# Tuning a minibinder against a Rhodococcus general stress protein

The target was a Rhodococcus general stress protein containing an FMN-binding split barrel domain, and the sequence used may cover only one domain. Its binding site spanned helices, strands and loops, mixing polar and charged side chains with nonpolar ones.

Target sequence: MAAENVEKLHALLRTLDTVMVTTVDDQNRLISRPMALRMGDFGGTLFFLAPTNSRIISHIAARSAVNISFTSANSSVSLTGTADFTTNYNSVAEHWHSMLAPWLPRGTTGAALIEVTIDEARFWSVPHGSTGATGA

Starting minibinder, 93 residues: MKREFIALLKEKMLAKAGLTYDEFIDAFLNAMDEVGEELGLKDTEEYDRIHKRYIRVMIAVARDYLRDHGGKPLFDREDVEEIFREFKRRLAQ

Co-folded model of the target and the binder:
Amino acid sequence: MAAENVEKLHALLRTLDTVMVTTVDDQNRLISRPMALRMGDFGGTLFFLAPTNSRIISHIAARSAVNISFTSANSSVSLTGTADFTTNYNSVAEHWHSMLAPWLPRGTTGAALIEVTIDEARFWSVPHGSTGATGA
Amino acid sequence: MKREFIALLKEKMLAKAGLTYDEFIDAFLNAMDEVGEELGLKDTEEYDRIHKRYIRVMIAVARDYLRDHGGKPLFDREDVEEIFREFKRRLAQ
Repeated sequence: MAAENVEKLHALLRTLDTVMVTTVDDQNRLISRPMALRMGDFGGTLFFLAPTNSRIISHIAARSAVNISFTSANSSVSLTGTADFTTNYNSVAEHWHSMLAPWLPRGTTGAALIEVTIDEARFWSVPHGSTGATGA
Repeated sequence: MKREFIALLKEKMLAKAGLTYDEFIDAFLNAMDEVGEELGLKDTEEYDRIHKRYIRVMIAVARDYLRDHGGKPLFDREDVEEIFREFKRRLAQ
């Protein structure tokens, strides 16, 4: 991913609490849900915590292709990514934040760390005062 | 250790026979966590590899089983037995 796009992406992401994450389910359907974004130092990888018993875990285990999307002010963004996960307790604890507690009722012991490598970022600007959807 | 893990998984899934496909997957994910905890494995590198591999293989087995049986509405004990037979077979390569 181009360095200019990394900086742009970082600036947009750090203003957000959640993004939409899309996975492929076991019936080959695209399933989306909001997920709390854990931003640390951004280097082209995004991290999420999810319950180990959640379906996103089973989706990623079977199919690593994911999409991350969000809209912020005048920008819409689609990220093509490759996901993996770990239940390693130290890795999970390193990415834990108390603001994640509502998303993870069993805390860190019941959480998996999802790592998404961003393969491609696409950006659109939406005009002020609302014309319909614009494509890139 | 793997043999004991799989035997405990099967026991938990047989105890929950009569589930839909989606409920079976949910129960399997819970059973993975439970057995990992019961055997004291949750923080090991070996468990991390087993967890990922077993989920991937079981999803494939259960999905193929559902397809091959015409979208069967509930998995009874016999279904669970057949699913675990195929699960073990695919894990052995």

All structures and outcomes here were computed, and none was tested by experiment.

Initially, binder helix 2 lay against target Asp26, Thr52, Asn53, Arg55 and Arg106. The following loop reached target Tyr89, and helix 3 covered target Ser58, Ala61 and the stretch from Asp84 to Thr87. Each trial mutated the working design, meaning the best so far, and was judged against it.

## Trial 1

Mutating arginine 56 to leucine and arginine 63 to lysine, both in helix 3, gave a variant that ranked far lower. Arg56 had rested against target Ala61, which leucine only grazed. Lys63 reached target Asp26 but kept a positive charge near target Arg63, so any repulsion probably persisted. Neither mutation was kept.

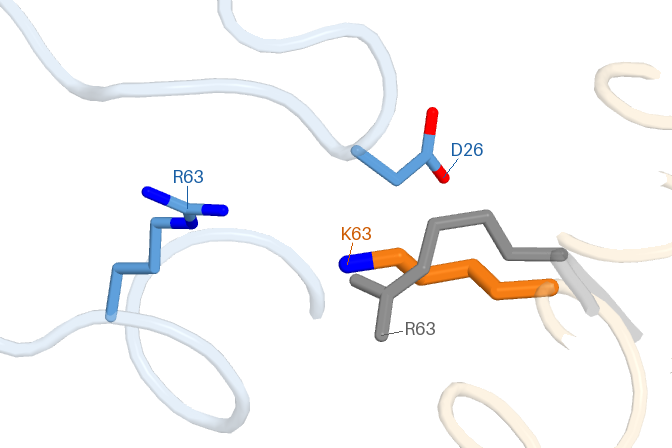
Binder arginine 63 to lysine, with the old side chain gray, the new one orange, and target Asp26 and Arg63 blue. Here and below, any dashes link polar atoms that lie close in one sampled model; the text goes by what most predictions agree on, which may be fewer bonds.

## Trial 2

Changing isoleucine 55 to tyrosine in helix 3 made the design underperform badly in silico. Tyrosine retained the packing against target Ser58 and Ala61, added Ile57 and hydrogen-bonded to the Thr52 backbone. However, binder His51 lost contact with target Thr87, suggesting that the large ring crowded its neighbors. Isoleucine stayed.

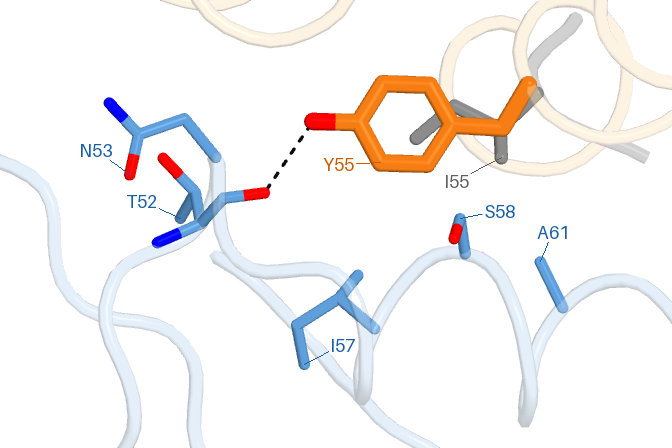
Binder isoleucine 55 to tyrosine, beside target Thr52, Ile57, Ser58 and Ala61.

## Trial 3

With aspartate 33 to serine in helix 2 and aspartate 43 to asparagine in the loop, the variant was expected to be a weaker binder and was dropped. Asp33 had formed a hydrogen bond to target Thr52 and a salt bridge to target Arg106, and the short, neutral serine made neither. Asn43 still lay against target Tyr89, leaving position 33 the likelier cause.

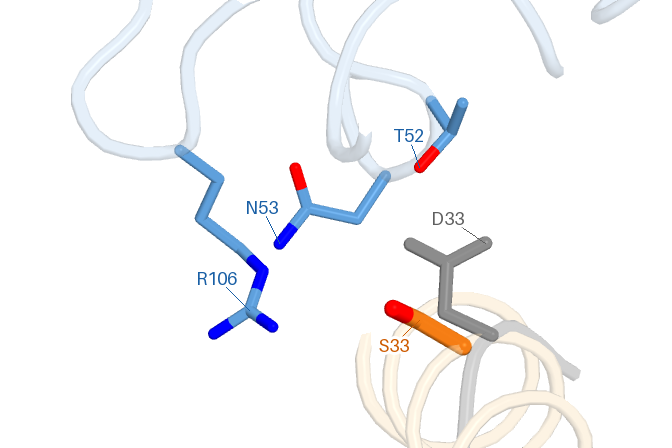
Binder aspartate 33 to serine, near target Thr52, Asn53 and Arg106.

## Trial 4

The single mutation of aspartate 33 to histidine ranked lower. Histidine leaned on target Arg106 and hydrogen-bonded to it, but the salt bridge and the bond to target Thr52 disappeared. A mostly neutral ring was apparently a poor substitute for the carboxylate, which was retained.

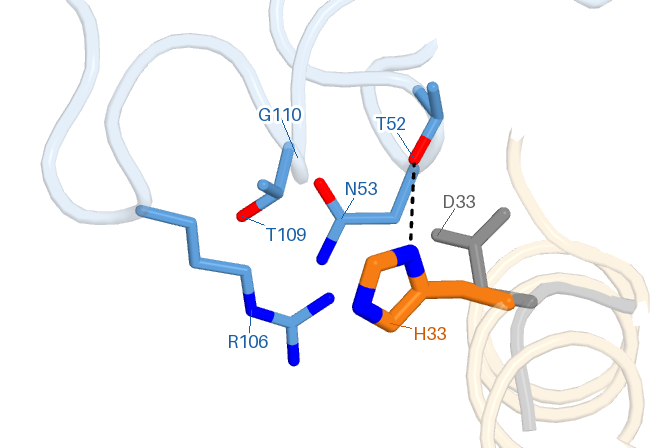
Binder aspartate 33 to histidine, with target Thr52, Arg106 and Thr109.

## Trial 5

Mutating isoleucine 59 to phenylalanine in helix 3 was expected to give a much weaker binder. Both side chains sat against target Ser58, so the contacts did not explain the drop, although a rigid ring may have fitted poorly against the target helix. The working design was unchanged.

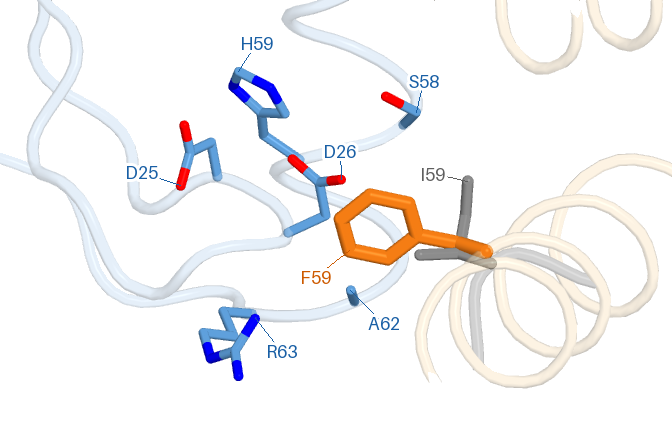
Binder isoleucine 59 to phenylalanine, facing target Ser58, His59 and Ala62.

## Trial 6

Two helix 3 mutations, aspartate 48 to glutamate and isoleucine 55 to glutamine, left the ranking about the same and were not adopted. Glu48 preserved the hydrogen bonds to target Thr86 and the Thr87 backbone, losing the one to the Thr87 side chain. Gln55 touched target Ser58 but no longer Ala61. The longer carboxylate seemed able to do most of aspartate's work.

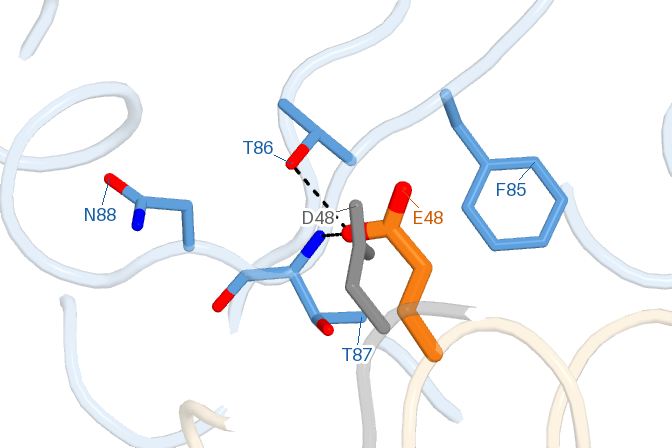
Binder aspartate 48 to glutamate, alongside target Thr86, Thr87 and Asn88.

## Trial 7

A variant combining asparagine 30 to tyrosine in helix 2 with aspartate 48 to methionine underperformed severely in silico. Tyr30 gave up the hydrogen bond to target Asn53. Met48 settled against target Asn88 but made none of aspartate's bonds to Thr86 and Thr87. Either loss of polar pairing could have mattered, and both mutations were discarded.

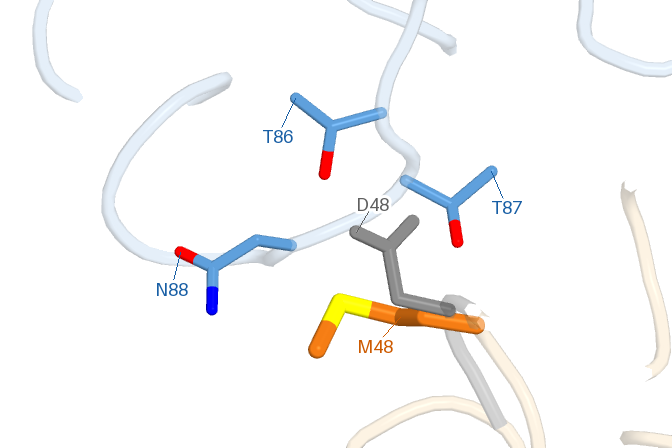
Binder aspartate 48 to methionine, with target Thr86, Thr87 and Asn88.

## Trial 8

Changing aspartate 33 to asparagine produced a lower-ranking design, so aspartate remained. The similarly sized amide kept the hydrogen bond to target Thr52 but could not form the salt bridge to target Arg106. Together with serine and histidine, this comparison pointed to negative charge as the valuable property here.

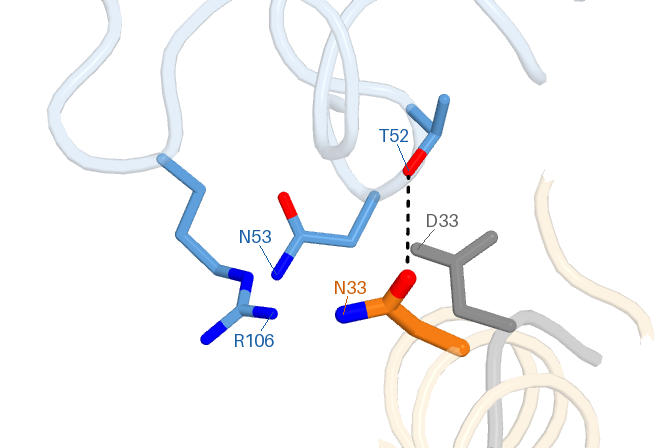
Binder aspartate 33 to asparagine, beside target Thr52, Asn53 and Arg106.

## Trial 9

Pairing aspartate 43 to lysine with arginine 56 to tyrosine gave roughly level performance in silico, and the working design stood. Lys43 touched target Thr109 as well as Tyr89. Tyr56 kept target Ala61, met Phe85 and hydrogen-bonded to Asp84. Losses elsewhere, including binder Lys52's bond to the target Phe85 backbone, may have offset these gains.

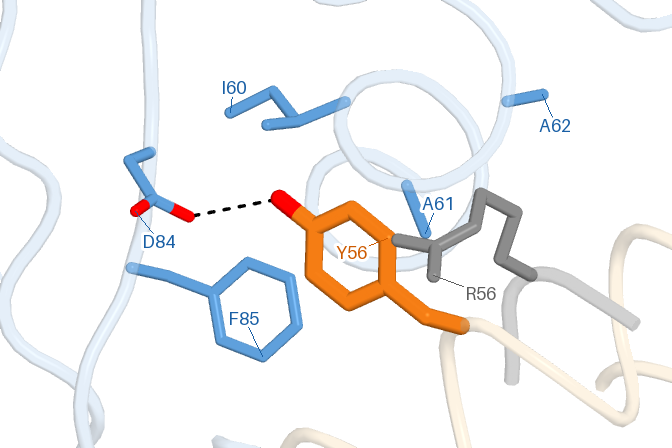
Binder arginine 56 to tyrosine, among target Ala61, Asp84 and Phe85.

## Trial 10

In helix 2, tyrosine 21 to histidine and asparagine 30 to aspartate together ranked about even with the working design and were not carried forward. The smaller His21 still touched target Asp26 but lost the hydrogen bond, whereas Asp30 preserved the bond to target Asn53. Binder Asp22 and Ile25 also let go of target Arg55, suggesting that these contacts were dispensable.

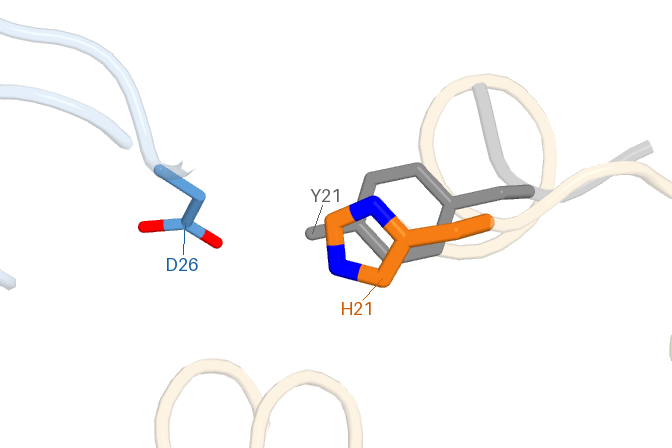
Binder tyrosine 21 to histidine, next to target Asp26.

## Trial 11

On its own, aspartate 48 to histidine underperformed in silico and was rejected. Histidine maintained the hydrogen bonds to target Thr87 and lay against Thr87 and Asn88, but lost Thr86. Since methionine had also lost that partner and glutamate had kept it, a carboxylate bridging both threonines seemed preferred.

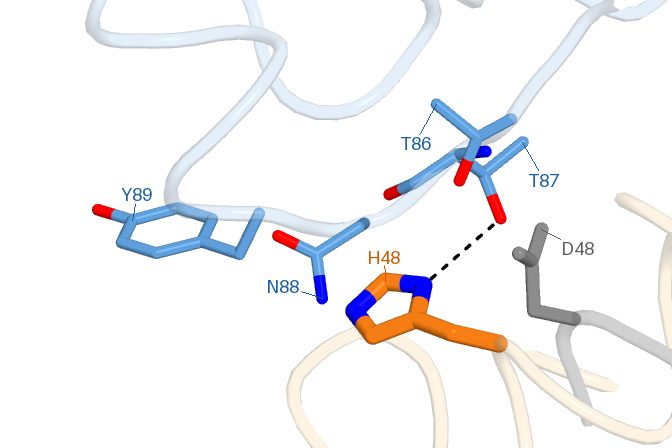
Binder aspartate 48 to histidine, near target Thr86, Thr87, Asn88 and Tyr89.

## Trial 12

The design ranked far lower with leucine 29 to phenylalanine in helix 2 and tyrosine 47 to alanine in helix 3. Leu29 had nestled against target Asn53 and Ser58, while Tyr47 only brushed target Thr87. The variant could not be placed reliably on the target, so its contacts were unknown. Crowding at position 29 or lost support within the binder was plausible, and neither mutation was retained.

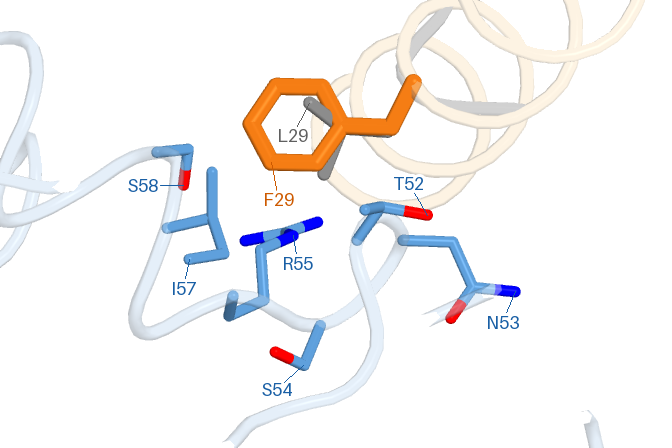
Binder leucine 29 to phenylalanine, overlaid on the working design's pose, with target Asn53, Arg55 and Ser58.

## Trial 13

Glutamate 23 to aspartate in helix 2, together with isoleucine 59 to arginine, was expected to yield a weaker binder. Position 23 lost a marginal contact with target Arg55. Where isoleucine had simply touched target Ser58, arginine hydrogen-bonded to it, reached His59 and formed a salt bridge with target Asp26. These additions may not have repaid the cost of confining a flexible, charged side chain. The pair was set aside.

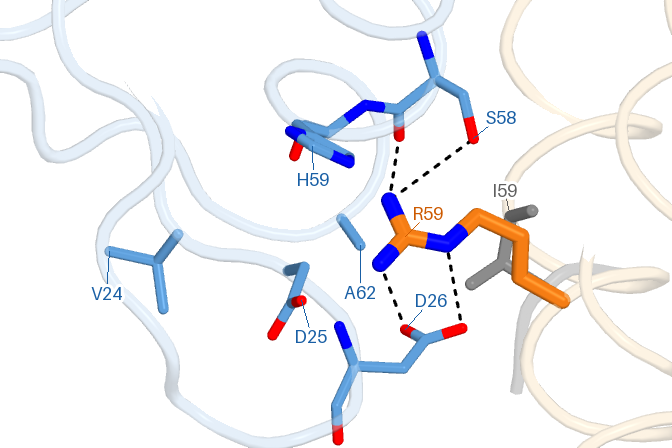
Binder isoleucine 59 to arginine, with target Asp26, Ser58 and His59.

## Trial 14

Combining asparagine 30 to aspartate with lysine 52 to isoleucine in helix 3 sent the ranking far lower, and both were dropped. Asp30 still bonded to target Asn53. Ile52 stayed against target Phe85 but lacked the amine that had bonded to its backbone and paired with target Asp84. Because Asp30 had been tolerated in trial 10, losing lysine was the more probable cause.

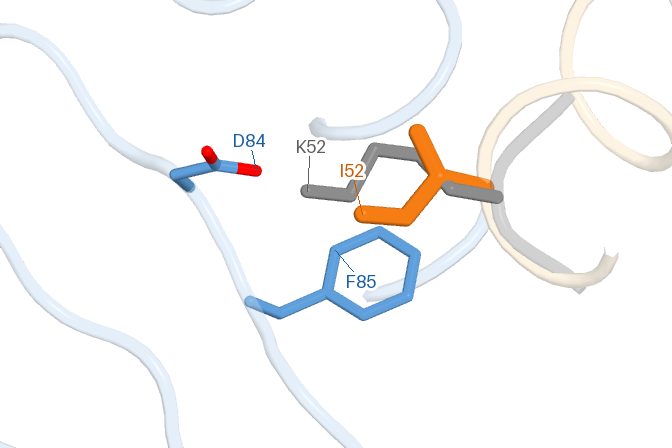
Binder lysine 52 to isoleucine, beside target Asp84 and Phe85.

## Trial 15

A variant carrying leucine 29 to tryptophan and aspartate 43 to leucine greatly underperformed in silico and was discarded. No trustworthy arrangement of the complex emerged, leaving the fate of the packing against target Asn53, Ser58 and Tyr89 unknown. As in trial 12, an aromatic ring may have been too large for position 29, though neither trial isolated it.

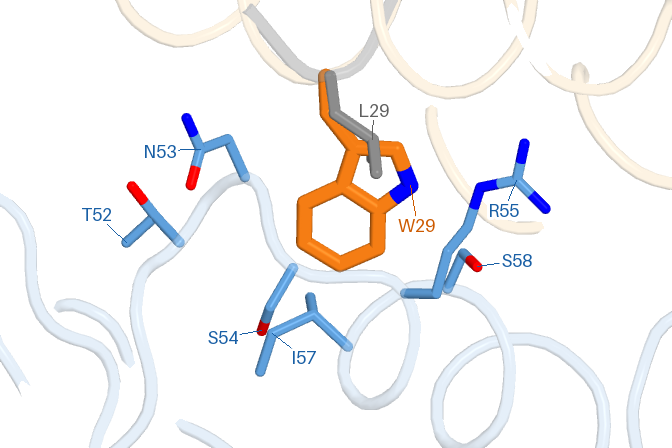
Binder leucine 29 to tryptophan, overlaid on the working design's pose, with target Asn53, Arg55 and Ser58.

## Trial 16

Made alone, aspartate 43 to lysine ranked higher and entered the working design. Lysine lay against target Tyr89 just as aspartate had. Elsewhere, binder Asp48 gained contact with target Asn88, His51 with target Phe85, and Arg56 with the target Ala61 backbone, while Asp22 and Ile25 released target Arg55. Reversing the charge may have helped the binder settle differently, but the contacts gave no clear explanation.

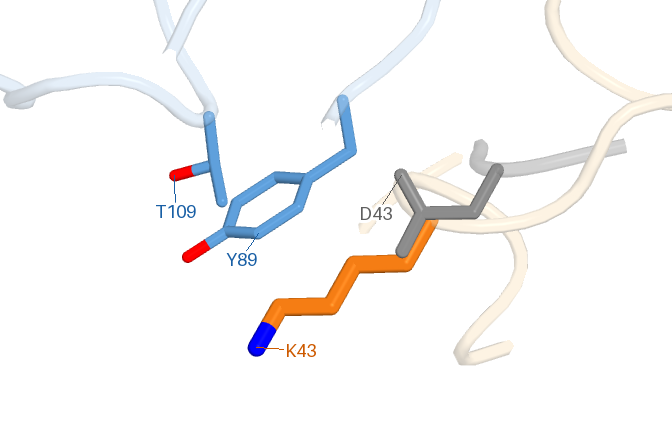
Binder aspartate 43 to lysine, near target Tyr89 and Thr109.

## Trial 17

With aspartate 22 to serine in helix 2 and histidine 51 to tyrosine in helix 3, the variant outperformed the new working design in silico, and both mutations were kept. Asp22 had by now only skimmed target Arg55, whereas the neutral Ser22 hydrogen-bonded to target Asp26. Tyr51 retained histidine's packing against target Phe85 and Thr87, extended to Thr52 and Ile57, and bonded to the Thr52 backbone.

Binder Tyr21 lost its hydrogen bond to target Asp26, and Lys52 its salt bridge to target Asp84. Fuller packing by the longer ring, removal of an acid near target Asp26, or both could have outweighed those losses.

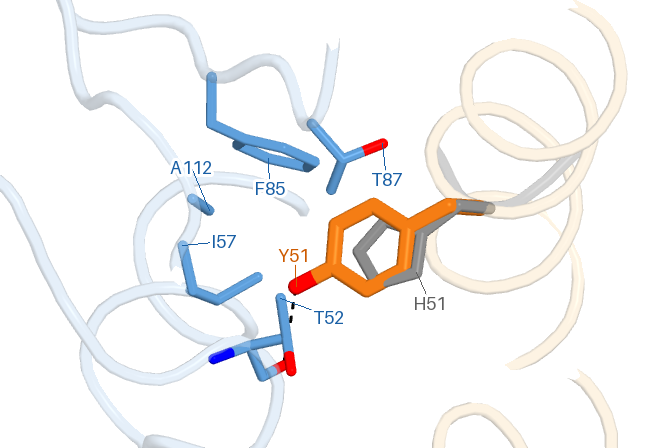
Binder histidine 51 to tyrosine, among target Thr52, Ile57, Phe85, Thr87 and Ala112.

## The final design and the target's preferences

The best design carried aspartate 22 to serine, aspartate 43 to lysine and histidine 51 to tyrosine. It ranked far higher than the starting design, and its interface was predicted with confidence.

Final sequence: MKREFIALLKEKMLAKAGLTYSEFIDAFLNAMDEVGEELGLKKTEEYDRIYKRYIRVMIAVARDYLRDHGGKPLFDREDVEEIFREFKRRLAQ

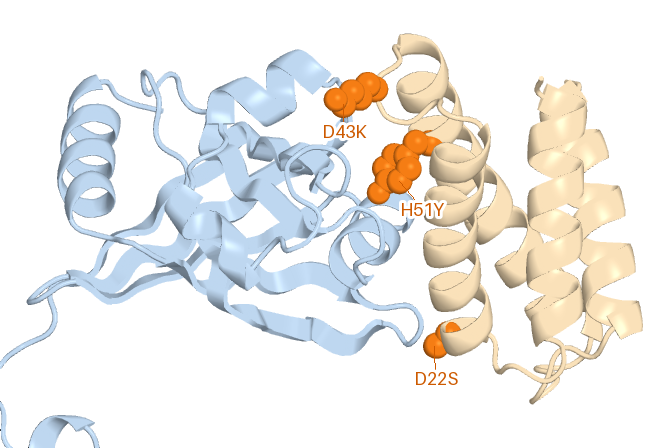
The final complex, with the target pale blue, the binder pale orange and the side chains that differ from the start as orange spheres.

Along binder helix 2, the predictions favored an acid at position 33 facing target Arg106, a compact hydrogen-bonding residue at 30 for target Asn53, and leucine at 29. In the final model, binder Asp26 paired with target Arg55, and a small neutral hydroxyl at 22 met target Asp26. In the loop, lysine was preferred to aspartate at 43, beside target Tyr89 and Thr109.

Along helix 3, the favored arrangement placed a carboxylate at 48 against target Thr86 and Thr87, tyrosine at 51 against target Ile57 and Phe85, and isoleucine at 59 against target Ser58. Long basic side chains at 52 and 56 covered target Phe85, with Arg56 ultimately supplying the salt bridge to target Asp84.

The predictions disfavored neutralizing position 33, removing the carboxylate at 48, and placing aromatic rings at 55 or 59. Paired mutations also cautioned against aromatics at 29 and branched nonpolar residues at 52 or 56. Extra contacts alone were a poor guide, since several variants gained them and still ranked lower.